Student: The target is a death-on-curing family toxin from a type II toxin-antitoxin system of Paracoccaceae: MILPDAATLRIFHDAQLKRFGGAPGLRDPGLLEAAVGRVHSALAYVEMDAVEAAAMLCHAVLKNHAFVDGNKRTAYGALVMVLAGNGLRLKAGDMEIADMILTAAGSQDGHDVIADWLRPRVDAR

The starting antibody Fv is: VH: EVQLVESGGGLVQPGGSLRLSCAASEFRIYIYIMSWVRQAPGKGLEWVSVIGSMDSTNYADSVKGRFTISRDSSKNTLYLQMNSLRAEDTAVYYCARFRLFKGFEYWGQGTLVTVSS VL: DIQMTQPPSPLFASVGDRVTITCRASQSIGDLLAWYQQKPGKAPKLLIYKASNLQSGVPSRFSGSGSETEFTLTISSLQPDDFATYYCQQQYRGRYTFGQGTKVEIK

Tutor: Every structure and outcome here is a computed prediction, not a measurement.

Student: Numbering sequentially along each chain, with H: for heavy, L: for light and target residues unprefixed, step one puts leucine in place of H:Ile33, which rests on Glu47, Met48 and Asp49, and valine in place of H:Ser53, which hydrogen-bonds to Ala50's backbone. What happens?

Tutor: The pair underperforms badly in silico, with no reliable pose. Valine cannot make serine's hydrogen bond, but either swap could be responsible.

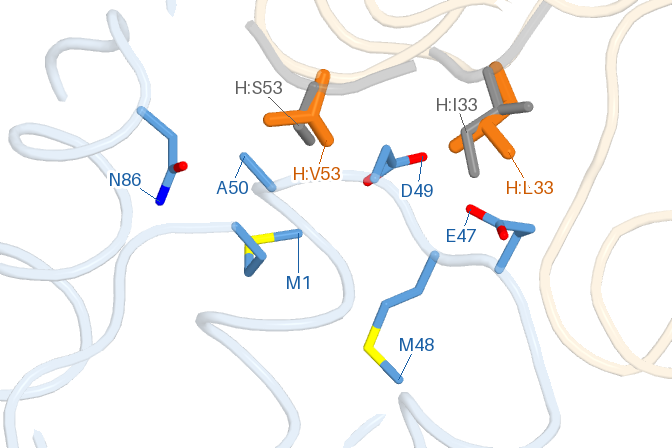
Valine at H:53 and leucine at H:33 near Glu47, Asp49 and Ala50, with old side chains gray, new ones orange and target residues blue. The close-ups each come from a single predicted structure, whose polar contacts are dashed; a bond that most other predictions lack is treated as absent in the text.

Student: What about leucine in place of H:Ser53, with glutamate in place of L:Gln91, which grazes Tyr45 and Val46?

Tutor: That ranks far lower, again without a trustworthy pose. Leucine may crowd serine's spot, or nearby Glu47 may repel the new charge.

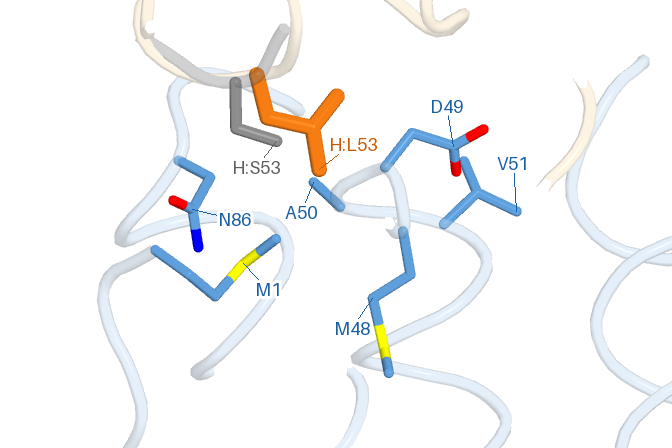
Leucine at H:53, overlaid on the earlier pose near Ala50 and Asn86.

Student: Next comes lysine in place of H:Arg99, which pairs with Asp116 near Arg119, and tyrosine in place of H:Lys102, which has no steady contact.

Tutor: This is computed to be strongly unfavorable, and the binder's placement is uncertain. Charge alone may not replace arginine's broad hydrogen-bonding tip, though tyrosine could also contribute.

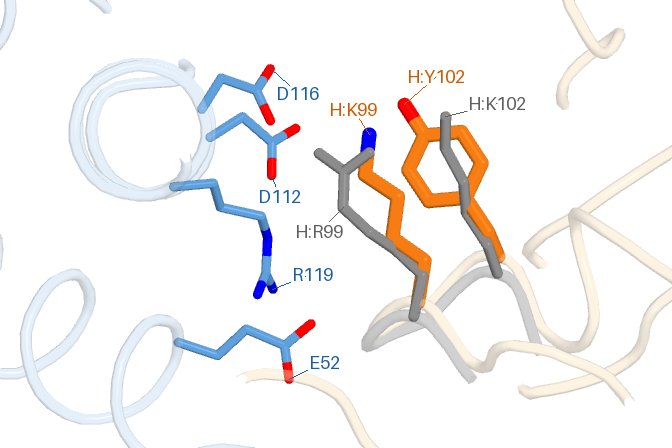
Lysine at H:99 and tyrosine at H:102, with Glu52, Asp116 and Arg119.

Student: Step four puts phenylalanine in place of H:Ile31, which lies against Arg119, tyrosine in place of H:Phe101, which brushes Val46 and His111, and serine in place of L:Gly94, which brushes Glu47.

Tutor: It ranks far lower. All three add bulk, but without a dependable pose the cause stays unclear.

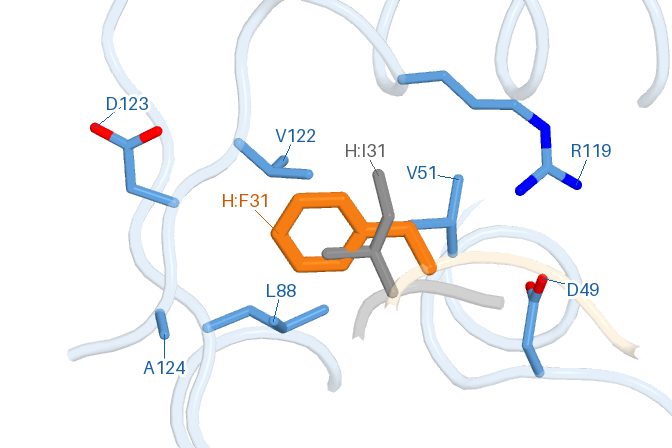
Phenylalanine at H:31 near Leu88, Arg119 and Val122.

Student: And lysine in place of H:Ser53, Ala50's partner, plus lysine in place of L:Arg93, whose backbone bonds to Tyr45's?

Tutor: They underperform in silico. L:Lys93 keeps that bond, but H:Lys53 meets the like-charged Arg119. The pose shifts, gaining contacts at H:Phe101 and H:Lys102 while losing some at H:Tyr32 and H:Ile33. Position H:53 probably suits something small and polar.

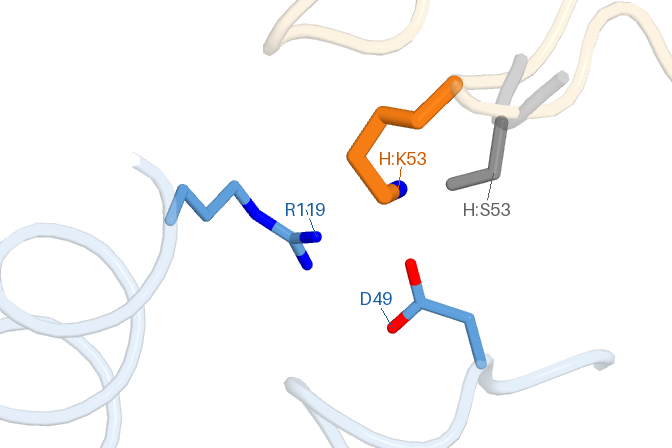
Lysine at H:53 near Asp49 and Arg119, with the old binder overlaid on the new pose.

Student: Step six has phenylalanine in place of H:Tyr30, which contacts Leu88 and Ala124 and bonds to the latter's backbone, and arginine in place of H:Asn58, which has no steady partner.

Tutor: This outperforms the start in silico and becomes the incumbent. Phenylalanine keeps the packing without the hydrogen bond, while arginine forms a salt bridge with Glu47, plausibly the source of the gain.

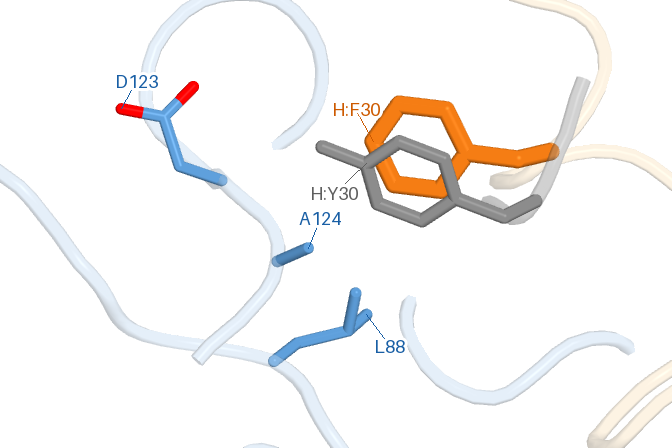
Phenylalanine at H:30 beside Leu88 and Ala124.

Student: Now alanine in place of H:Leu100, which touches Val46, Met48 and Glu52, and lysine in place of L:Gly94, which skims Tyr45 and Glu47?

Tutor: The result ranks higher, so both carry forward. Alanine retains the Met48 contact and a backbone bond to Glu52. Lysine bonds to the backbones of Leu43 and Tyr45 and lies along Val46 and Glu47. That grip may outweigh the lost leucine contacts and a lost bridge from H:Arg99 to Asp112.

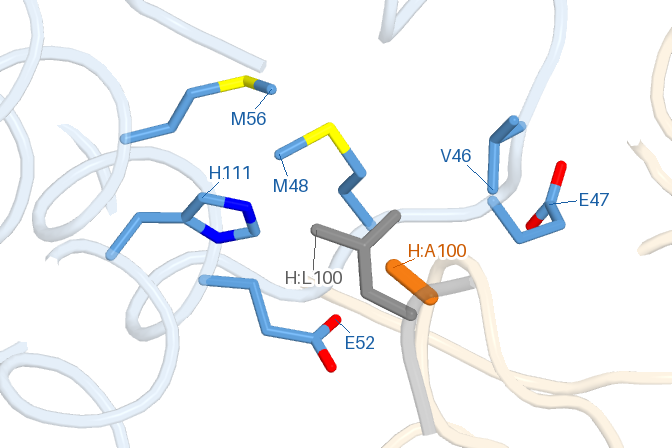
Alanine at H:100 near Val46, Met48 and Glu52.

Student: How about asparagine in place of H:Arg99, now bridging Glu52 and Asp116, and isoleucine in place of L:Leu32, which sits against Val46?

Tutor: The combination is computed to be unfavorable. Asparagine hardly reaches Glu52, and isoleucine only grazes Val46. A short, neutral side chain forfeits both salt bridges, the likelier cost.

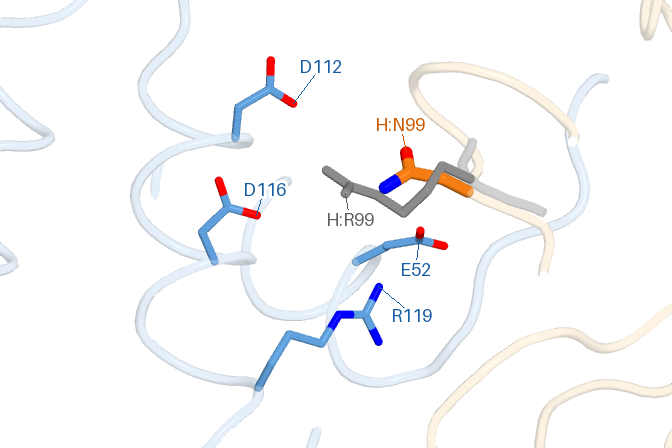
Asparagine at H:99 with Glu52, Asp116 and Arg119.

Student: Step nine uses isoleucine in place of H:Val50, at the edge of Glu47, and phenylalanine in place of L:Tyr92, which leans on Tyr45.

Tutor: It ranks about level, and the incumbent stays. Both contacts persist, suggesting that the ring at L:92 matters more than its hydroxyl.

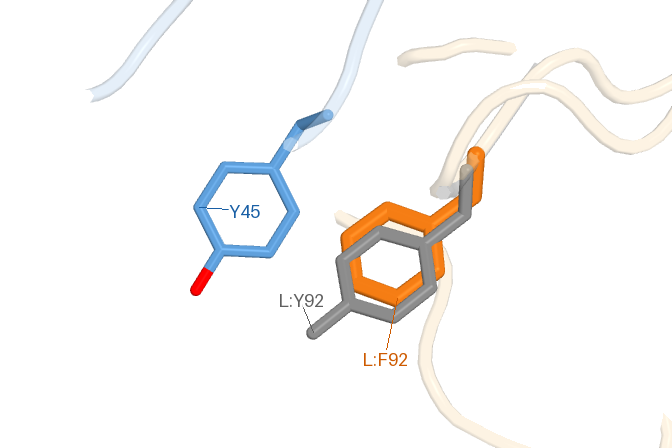
Phenylalanine at L:92 beside Tyr45.

Student: Then phenylalanine in place of H:Ile31, which packs against Arg119 and bonds to it through the backbone, with isoleucine in place of H:Phe101, which covers Val46 and Met56?

Tutor: In silico, this underperforms by a wide margin. The new ring contacts Leu88, Val122 and Asp123 instead of Arg119, and H:Arg28 loses its bonds to the Arg119 and Val122 backbones. H:Ile101 makes only glancing contact, so both sites may suffer.

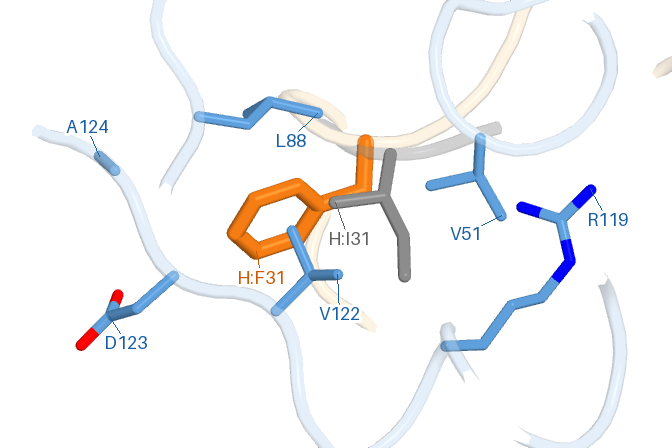
Phenylalanine at H:31 among Leu88, Arg119, Val122 and Asp123.

Student: Suppose phenylalanine in place of H:Ile31 comes with methionine in place of H:Arg28, which makes those bonds and pairs with Asp123?

Tutor: That ranks far lower too. Methionine finds no steady partner. Phenylalanine keeps the Arg119 backbone bond, but H:Phe30 leaves Leu88 and H:Met54 leaves Asn86. The ring may displace its neighbors, although it is never tried alone.

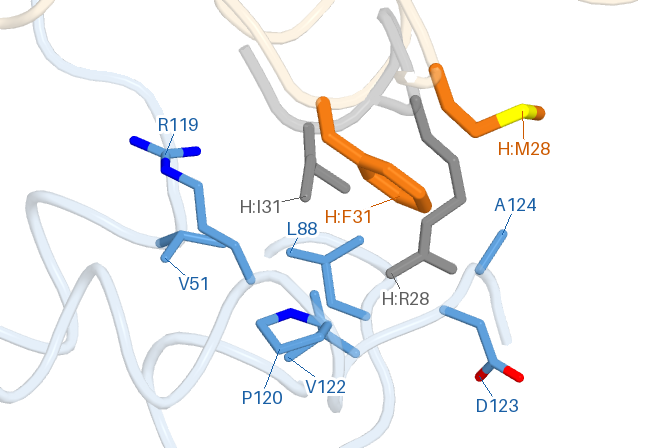
Phenylalanine at H:31 and methionine at H:28 near Leu88, Arg119 and Asp123.

Student: What of threonine in place of H:Ile31, beside Arg119, and isoleucine in place of L:Leu32, on Val46?

Tutor: The computed effect is roughly neutral, leaving the incumbent unchanged. Threonine preserves the backbone bond, and isoleucine packs against Val46, joined by L:Gln91. Compact, branched residues seem to fit H:31, and the tolerated isoleucine points toward H:Asn99 as step eight's problem.

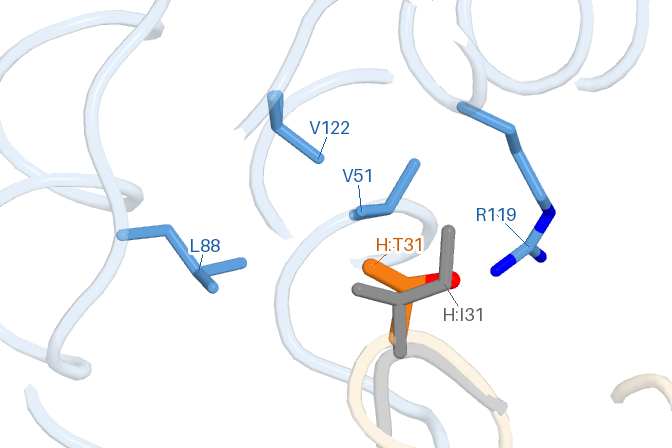
Threonine at H:31 near Leu88 and Arg119.

Student: Step thirteen brings isoleucine in place of H:Phe30, on Leu88, valine in place of H:Ile33, on Glu47, Met48 and Asp49, and asparagine in place of L:Arg93, which rests on Tyr45 and bonds to its backbone.

Tutor: The trio is computed to be favorable and becomes the incumbent. Isoleucine only brushes Leu88, valine gives up Met48, and asparagine keeps the backbone bond. H:Ile31 now reaches Leu88, H:Ser53 trades Ala50 for Asn86, and H:Arg28 packs against Asp123 but loses its bonds to the target backbone. Smaller side chains may let the loops settle, though the contacts don't clearly explain the gain.

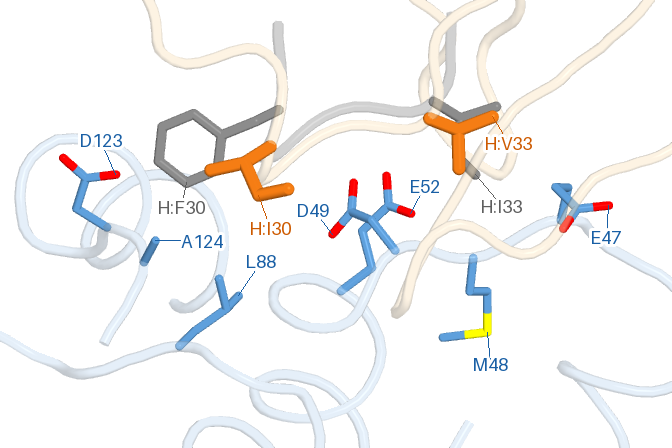
Valine at H:33 and isoleucine at H:30, with Glu47, Asp49 and Leu88.

Student: And aspartate in place of H:Val33, against Glu47 and Asp49, aspartate in place of H:Arg99, bridging Glu52 and Asp116, and leucine in place of L:Lys94, which grips Leu43 and Tyr45 through Glu47?

Tutor: They rank far lower, with no credible pose. Both aspartates would face acidic residues, so repulsion is plausible, and leucine lacks lysine's hydrogen-bonding amine.

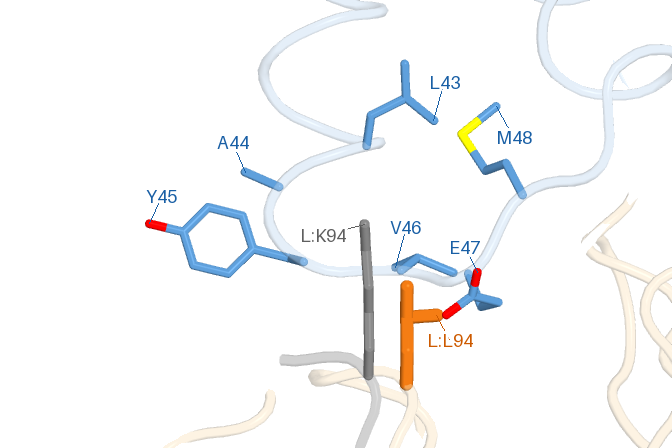
Leucine at L:94, overlaid on the earlier pose near Leu43, Tyr45 and Glu47.

Student: Which design is best overall?

Tutor: Step thirteen's, which ranks far above the start and carries H:Ile30, H:Val33, H:Arg58, H:Ala100, L:Asn93 and L:Lys94: VH: EVQLVESGGGLVQPGGSLRLSCAASEFRIIIYVMSWVRQAPGKGLEWVSVIGSMDSTRYADSVKGRFTISRDSSKNTLYLQMNSLRAEDTAVYYCARFRAFKGFEYWGQGTLVTVSS VL: DIQMTQPPSPLFASVGDRVTITCRASQSIGDLLAWYQQKPGKAPKLLIYKASNLQSGVPSRFSGSGSETEFTLTISSLQPDDFATYYCQQQYNKRYTFGQGTKVEIK

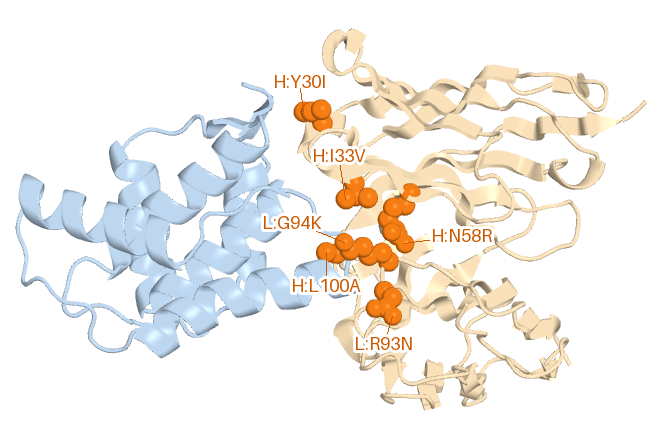
The final complex, with the target pale blue, the binder pale orange and changed side chains as orange spheres.

Student: So what does this target want?

Tutor: The predictions favor arginines facing its acids: H:28 at Asp123, H:58 at Glu47, and H:99 at Glu52 and Asp116. Around Tyr45 and Val46, they favor lysine at L:94, rings at L:92 and H:101, and an aliphatic residue at L:32. Backbone bonds at L:93 and H:100 survive smaller side chains. Keep H:31 and H:33 compact, and H:53 small and polar. Although swaps are only tested in combination, the predictions argue against a ring at H:31, bulk at H:53, replacing H:Arg99, and acids facing the target's acidic patch.